# Antibody replacements against a MoaD/ThiS family protein

The target was a MoaD/ThiS family protein from Planctomycetia.

Target sequence: MINITVEFFGIPRQRTGEAEASVSLGNDQGTLAGLLHQLSRDFIDFGDTCVVDGQLDPLYIANRDGEEFLTDPASTLKDGDRILILSSDAGG

Starting antibody Fv, with each chain numbered sequentially: VH: QVQLVQSGAEVKKPGASVKVSCKASGFTSTDDGMHWVRQAPGQRLEWMGWIHLDYDLPIYDAKFQGRVTITRDTSASTAYMELSSLRSEDTAVYYCARIISGIHTFAVWGQGTLVTVSS VL: DIVMTQSPDSLAVSLGERATINCKSSQSLLAKNHKKNLLAWYQQKPGQPPKLLIYWASTRASGVPDRFSGSGSGTDFTLTISSLQAEDVAVYYCKQDYQLHTFGGGTKVEIK

Co-folded model of the target and the binder:
């Protein structure tokens, strides 16, 4: 099991109703795709609007710790990662 | 009248740092991100990173991670890009750019700042 | 990473004739939920910043003359200048906005 903290910003935040969530993934689900799948189960409106074909809609982006973009659905996650989900080009 | 105005040209030696400013005017919101793009002579444009203004979090392209620092001063409507450990291949025109809401691409550009790195 | 490939590298066209510039991406730029291709075209003249011409593959930016049009979907995109004018001499870049931002290599347009 790996434990991920997810922070939501902008529209992702509106669609989850949360500023952040804690997510636990099995070791074989420890990828960006696995995280998005679990978030779609936990937050139906987020899944319906922000996730397409197991990936984030291109208007949104995942970033690890403010340091690394995660664009490949197979990108591996580690226990304790903080994943930010935000608009890829924020605008008002 | 939306506008981005950048600081002037710089000449630097290898190993130094440069900090370029970009002042925004005429924008009705600070929610937009400020992006930085460079263009070396005869080369394509290269996106460097941005700062998301809602939560003051800079995000960098992997090739610049560790050398670039993007910051902002909201009270002055100004963003900054600092590039450290300069090399001759960092000689380029550096641009700031912003989206206009809903377009999802760079609609407003600064005039560019030439940074020359030579020994 | 998404690779953007432009062709040709340079193009010489007579005044009043059609110029056609191609751009190909290594993966689809179609944002399915929005039914929009996240592809933009920019014009850059010497000593100037790029100027936005087309966004969403086919929508002209404000103030851009009708002789500029964009088309294509998915991975293959085209910028067309229907009747080349002297002021259209520039380098043209496509840019993908689907996964961060990547520019094409550019196409220089000159008068023949």
């Amino acid at each position: 099991m790996i434990n991920i903290t997810v922070e939501f910003f902008g529209i992702p935040r509106q669609r989850t109703g949360e500023a952040e969530a804690s997510v636990s993934l099995g070791n074989d689900q420890g990828t960006l795709a696995g995280l998005l799948h679990q978030l779609s189960r936990d937050f139906i409106d987020f899944g319906d609007t922000c996730v397409v074909d197991g990936q984030l809609d291109p208007l949104y982006i995942a970033n690890r710790d403010g340091e690394e973009f995660l664009t490949d659905p197979a990108s591996t996650l580690k226990d304790g990662d903080r994943i930010l989900i935000l608009s890829s080009d924020a605008g008002g | 009248q939306v506008q981005l105005v950048q600081s002037g040209a710089e000449v630097k030696k290898p190993g130094a740092s440069v900090k370029v400013s970009c002042k925004a005017s005429g924008f009705t919101s600070t929610d937009d991100g400020m992006h930085w793009v460079r263009q070396a002579p005869g080369q394509r444009l290269e996106w460097m990173g941005w700062i998301h203004l809602d939560y003051d979090l800079p995000i960098y392209d992997a090739k610049f991670q560790g050398r670039v620092t993007i910051t902002r001063d909201t009270s002055a409507s100004t963003a900054y890009m600092e590039l450290s450990s300069l090399r001759s291949e960092d000689t380029a025109v550096y641009y700031c750019a912003r989206i206009i809401s809903g377009i999802h691409t760079f609609a407003v550009w600064g005039q560019g700042t030439l940074v020359t790195v030579s020994s | 990473d998404i690779v953007m490939t432009q062709s040709p590298d340079s193009l010489a066209v007579s005044l009043g004739e059609r110029a056609t510039i191609n751009c190909k991406s290594s993966q689809s730029l179609l944002a399915k939920n929005h039914k929009k291709n996240l592809l933009a075209w920019y014009q850059q003249k010497p000593g100037q910043p790029p100027k936005l011409l087309i966004y969403w593959a086919s929508t002209r930016a404000s103030g851009v003359p009708d002789r500029f049009s964009g088309s294509g979907s998915g991975t293959d995109f085209t910028l067309t200048i229907s009747s080349l004018q002297a002021e259209d001499v520039a380098v043209y870049y496509c840019k993908q906005d689907y996964q961060l931002h990547t520019f094409g290599g550019g196409t220089k347009v000159e008068i023949k």

All structures and binding changes here came from a computer model's assessment of predicted interfaces, and none was measured.

1. The mutant with VH H52Y and VL A61Q ranked higher than the starting design and became the baseline. VH His52 had only grazed target Leu86 and Ser87, whereas Tyr52 lay against target Phe9 and Leu86 and hydrogen-bonded to the Ser87 backbone. Tyrosine suits such a site, offering a ring for nonpolar surface and a hydroxyl for a polar partner. VL position 61 made no steady contact either way, so Tyr52 was the likelier contributor.

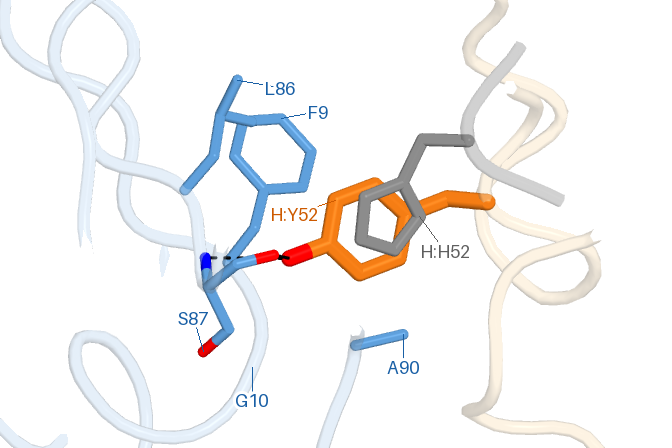
VH H52Y near target Phe9, Leu86 and Ser87, with the old side chain in gray, the new one in orange and target residues in blue. Throughout, dashed lines are the polar contacts of just the one model drawn; a bond that most other predictions lack is treated as absent in the text.

2. Combining VH Y52L and I99R with VL Y98I and L100W was predicted to destabilize the complex severely. No reliable binding arrangement emerged. Leucine could not supply the side-chain hydrogen bond of VH Tyr52, but the residues touching target Asp89, Pro58, Ile61 and Phe69 had also changed, leaving the cause open.

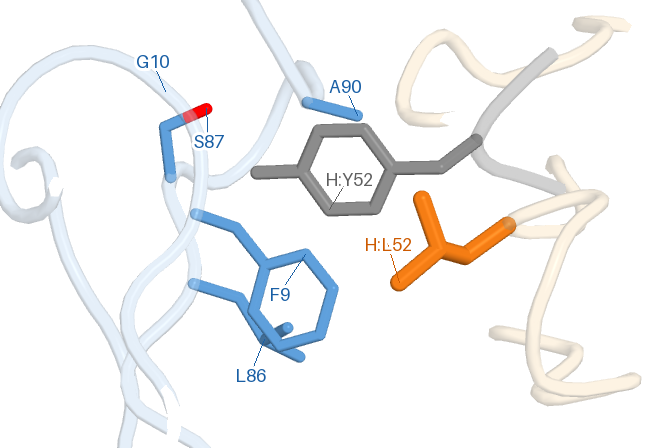
VH Y52L beside target Phe9, Leu86 and Ser87.

3. With VH D31E, Y52R, Y55N and I99S, predicted affinity was far lower. The model could not place the antibody with confidence. VH Tyr52 and Tyr55 had both rested on target Phe9, and exchanging their rings for polar side chains plausibly left that hydrophobic residue poorly covered.

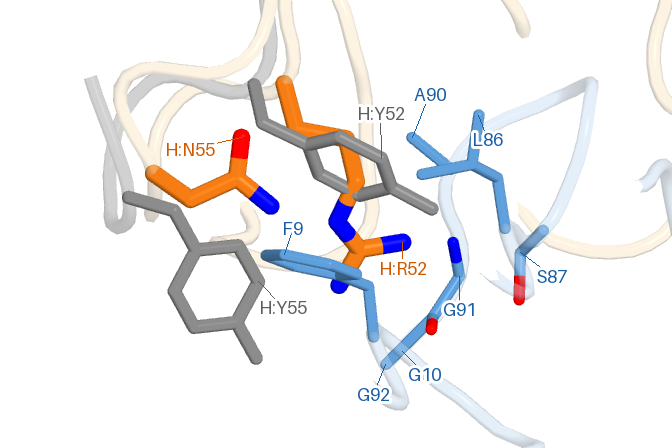
VH Y52R and Y55N overlaid on the baseline pose, near target Phe9, Leu86 and Ser87.

4. VH Y52N with L57I ranked lower than the baseline. The shorter VH Asn52 only brushed target Ser87, losing tyrosine's packing and hydrogen bond. VH Ile57 met target Gly66 instead of Phe9 and Leu84. The antibody also shifted, and VL Leu100 lost target Ile61, suggesting that these VH side chains helped seat both chains.

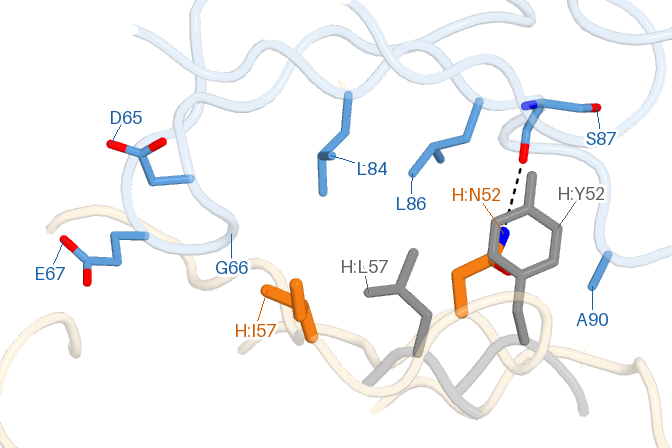
VH Y52N and L57I with target Gly66, Leu84, Leu86 and Ser87.

5. Pairing VH I99A with VL Y98H gave a much lower predicted affinity. The structure was too uncertain to interpret. Alanine offered less surface than isoleucine to target Asp89, and histidine offered a smaller, more polar ring than tyrosine to target Pro58. Either could have mattered.

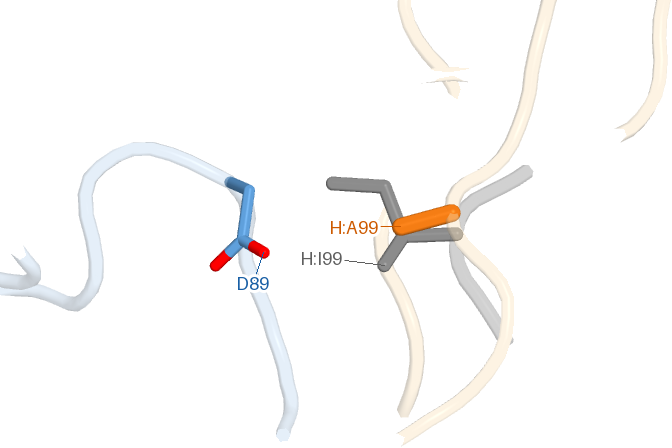
VH I99A next to target Asp89.

6. The mutant carrying VH D32K and VL L100F ranked far lower. It had no dependable pose. One replacement reversed a charge beside target Ala90, while the other put a rigid ring where VL Leu100 had fitted against target Ile61 and Phe69. Their effects could not be separated.

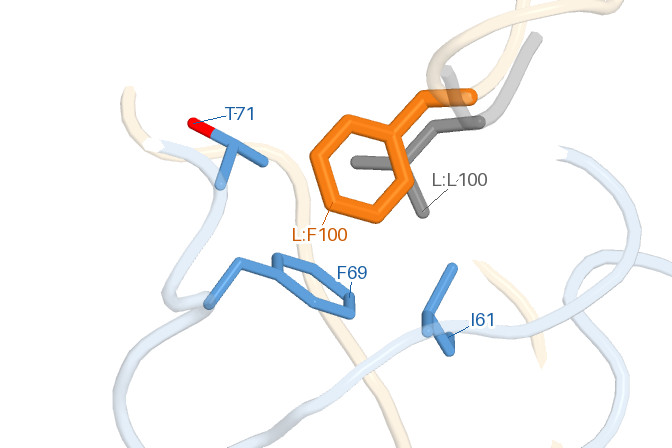
VL L100F near target Ile61, Phe69 and Thr71.

7. Together, VH L57I and VL L100S were predicted to destabilize the complex greatly. The binding geometry was unresolved. Serine is small and polar, probably a poor partner for target Ile61 and Phe69. Isoleucine branches nearer the backbone than leucine and may have fitted less well against target Phe9 and Leu84.

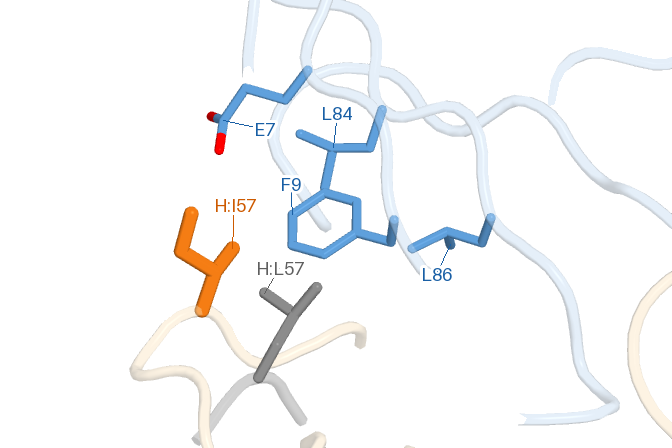
VH L57I among target Phe9, Leu84 and Leu86.

8. Predicted affinity was much lower with VL L38V and Y98V. No convincing complex was modelled. Both original side chains had pressed against target Pro58, and the shorter valines probably could not reach it as well. This pointed to the proline contact as important, without showing which partner mattered more.

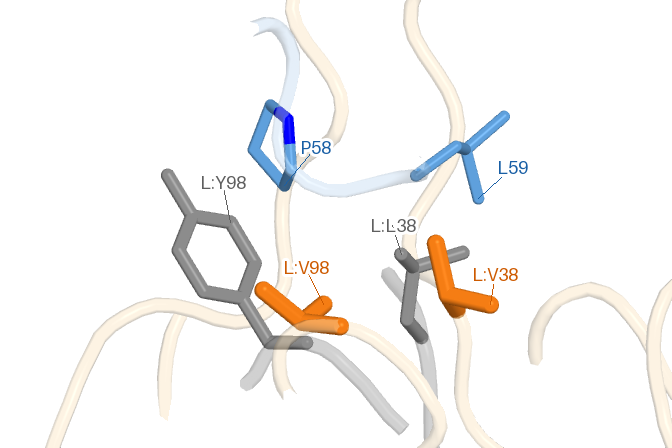
VL L38V and Y98V beside target Pro58 and Leu59.

9. VH D32F plus VL L100F ranked lower. VH Phe32 touched target Gly91 instead of Ala90, and VL Phe100 kept target Phe69 but traded Ile61 for Thr71. VH Trp50 gained target Ile61 and lost Leu86. The added bulk seemed to rearrange the packing without improving it. Because this mutant retained a pose, L100F alone was unlikely to explain the full loss in mutant 6.

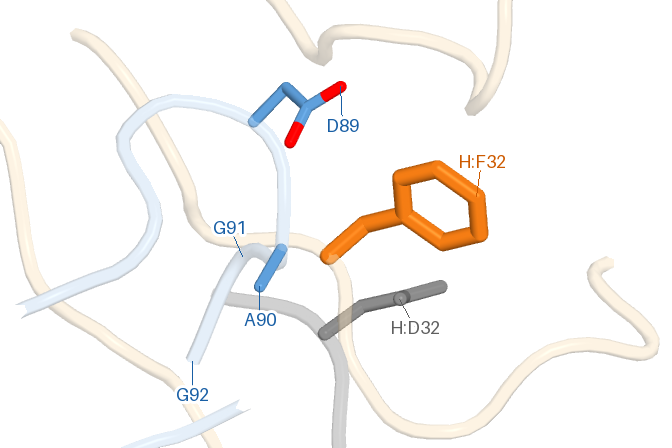
VH D32F near target Asp89, Ala90 and Gly91.

10. VH D32G and VL N33R were together predicted to stabilize the complex, and both entered the baseline. VL Arg33 kept asparagine's contact with target Val52, added packing on Thr49 and hydrogen-bonded to the backbone of Asp48 and Thr49. Arginine's length and hydrogen-bond donors suit exposed backbone carbonyls. VH Gly32 made only glancing contact with target Ala90 and Gly91, though removing a negative charge near this acidic target may also have helped.

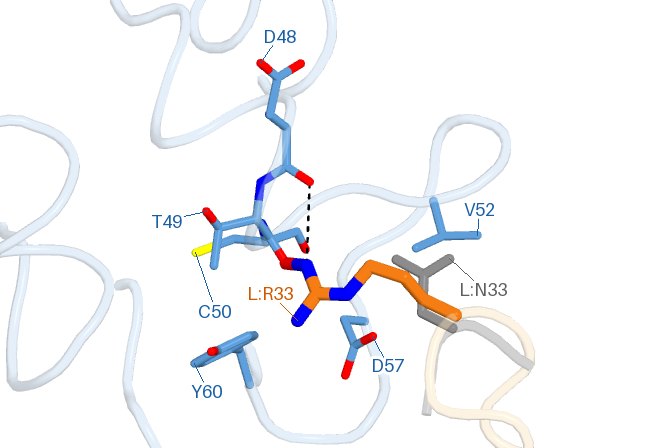
VL N33R with target Asp48, Thr49, Val52 and Asp57.

11. Adding VH G33N and VL H101F made predicted affinity higher, and this mutant became the baseline. Neither position had held a steady contact in the previous baseline. Now VH Asn33 hydrogen-bonded to the backbone of target Ser87 and Ser88, and VL Phe101 leaned on Ser88. VH His35, Trp50 and Ile99 also engaged that serine. A better grip on the target's C-terminal tail apparently outweighed lost contacts between VH Trp50 and target Phe69, and between VH Tyr55 and target Gly10.

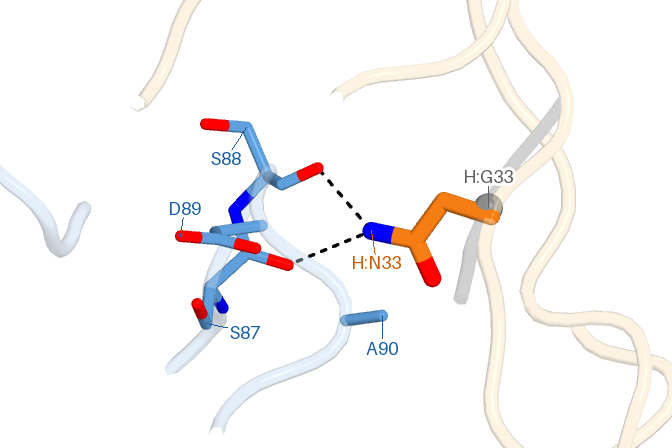
VH G33N alongside target Ser87, Ser88, Asp89 and Ala90.

12. A mutant combining VH I59Y with VL L38Y, Y98M and F101T ranked far below the baseline. Its placement on the target was uncertain. VH Ile59 had fitted against target Phe69 and Leu86, where tyrosine may have been too bulky. However, both VL partners of target Pro58 had changed too, and the ring against target Ser88 was gone.

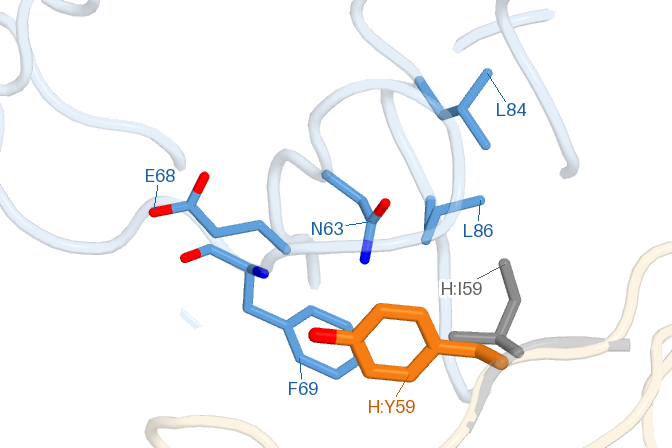
VH I59Y superimposed on the baseline pose, near target Phe69, Leu84 and Leu86.

13. VH Y52W, Y55R and L57V, together with VL H34F, were predicted to be strongly destabilizing. The model settled on no trustworthy pose. All three VH positions had contacted target Phe9, so its surroundings were reshaped at once. Phenylalanine also could not reproduce the hydrogen bond from VL His34 to target Asp57.

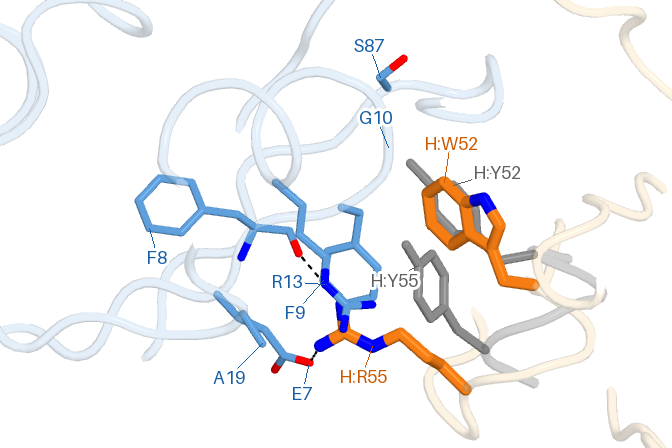
VH Y52W and Y55R around target Phe9, Arg13 and Ser87.

14. For VH G32S, L57I and H104K with VL R33Y, predicted affinity was far lower. New contacts could not be read reliably. VL Arg33 had bonded to the backbone of target Asp48, Thr49 and Val51, a network tyrosine was unlikely to match. VH His104 had touched target Leu59 and hydrogen-bonded to Asp89, and lysine's favorable charge did not rescue this combination.

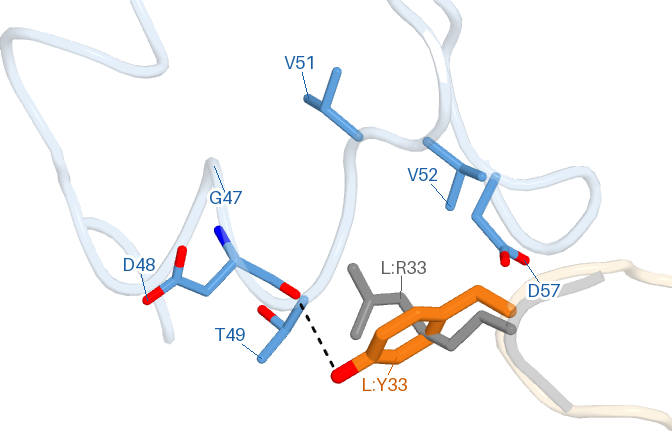
VL R33Y near target Asp48, Thr49, Val51 and Val52.

15. Bringing together VH D31Y, Y52N and S101R and VL R33Y gave a much lower rank. No clear pose was found. The mutant gave up VH Tyr52 and VL Arg33, along with VH Ser101, which had hydrogen-bonded to the target Gly91 backbone. Losing several backbone anchors was a plausible cause.

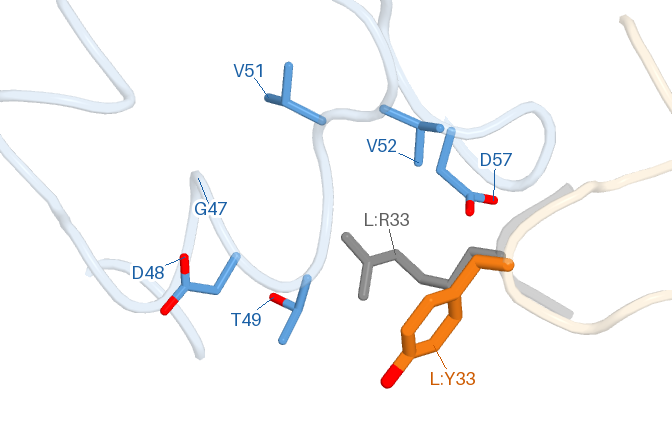
VL R33Y laid over the baseline pose, beside target Asp48, Thr49, Val51 and Val52.

16. VH I59L and I99Y left predicted affinity about the same, and the baseline was kept. VH Leu59 still met target Phe69 and Leu86 and added Gly66, while VH Tyr99 preserved the packing on target Ser88 and Asp89. New contacts with target Gly10, Glu67 and Leu84 appeared elsewhere, but hydrogen bonds from VH Asn33, His35 and His104 to the tail were lost. The gains and losses may have cancelled.

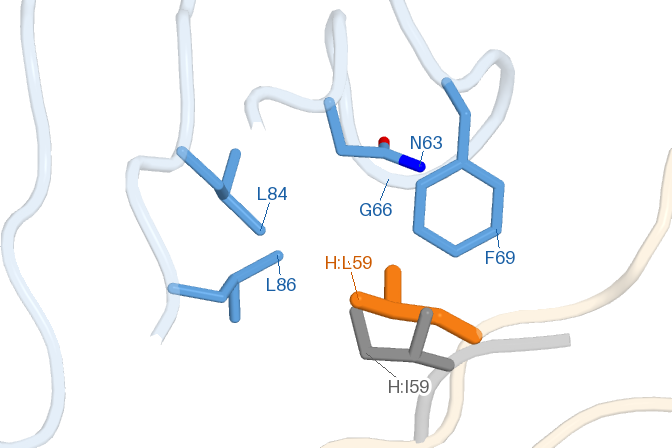
VH I59L with target Gly66, Phe69 and Leu86.

17. The mutant with VH L53F and D54E and VL L30Y and K36V ranked higher, and all four replacements were kept. None of these positions touched the target steadily before or after, and the only gain was VL Lys32 against target Val52. An effect on loop shape was possible, but the contacts did not explain the result.

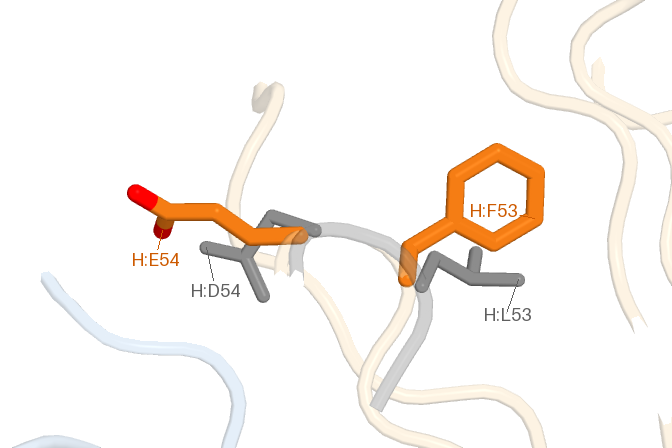
VH L53F and D54E, with no target residue close enough to be drawn.

Mutant 17 was the best design overall and ranked far higher than the start, with a confidently predicted interface. It carried VH D32G, G33N, H52Y, L53F and D54E, and VL L30Y, N33R, K36V, A61Q and H101F.

Final sequence: VH: QVQLVQSGAEVKKPGASVKVSCKASGFTSTDGNMHWVRQAPGQRLEWMGWIYFEYDLPIYDAKFQGRVTITRDTSASTAYMELSSLRSEDTAVYYCARIISGIHTFAVWGQGTLVTVSS VL: DIVMTQSPDSLAVSLGERATINCKSSQSLYAKRHKVNLLAWYQQKPGQPPKLLIYWASTRQSGVPDRFSGSGSGTDFTLTISSLQAEDVAVYYCKQDYQLFTFGGGTKVEIK

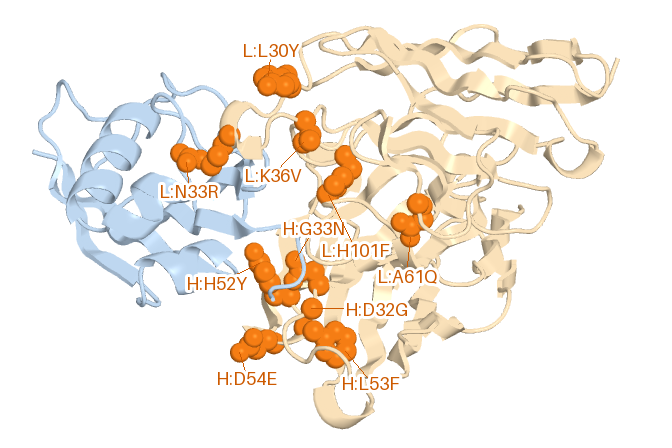
The final complex, with the target in pale blue, the antibody in pale orange and side chains that differ from the start as orange spheres.

The predictions favored close nonpolar packing at three target sites. Around Phe9 and Leu86, they favored tyrosines at VH 52 and 55, supported by VH Trp50 and Leu57. At Ile61 and Phe69, they favored medium aliphatic side chains: leucine at VL 100, and isoleucine or perhaps leucine at VH 59. At Pro58, they favored keeping VL Leu38 and Tyr98.

Around those sites, the predictions favored hydrogen bonding, often to the target's backbone. VH Asn33, His35, Tyr52 and His104 held the tail from Ser87 to Asp89, with packing from VL Phe101 and a sizeable side chain at VH 99. On the stretch from target Asp48 to Asp57, they favored long basic side chains and hydrogen-bond donors: VL Arg33 reached the Asp48 backbone, VL Lys32 formed a salt bridge with Asp53, and VL His34 bonded to Asp57.

The predictions disfavored mutants that replaced VH Tyr52 or Leu57, or VL Arg33, Tyr98 or Leu100, and those with a large side chain at VH 32. Shrinking the nonpolar anchors or removing backbone hydrogen bonds looked especially risky. Every mutant combined replacements, however, so each preference for a single position remained an inference.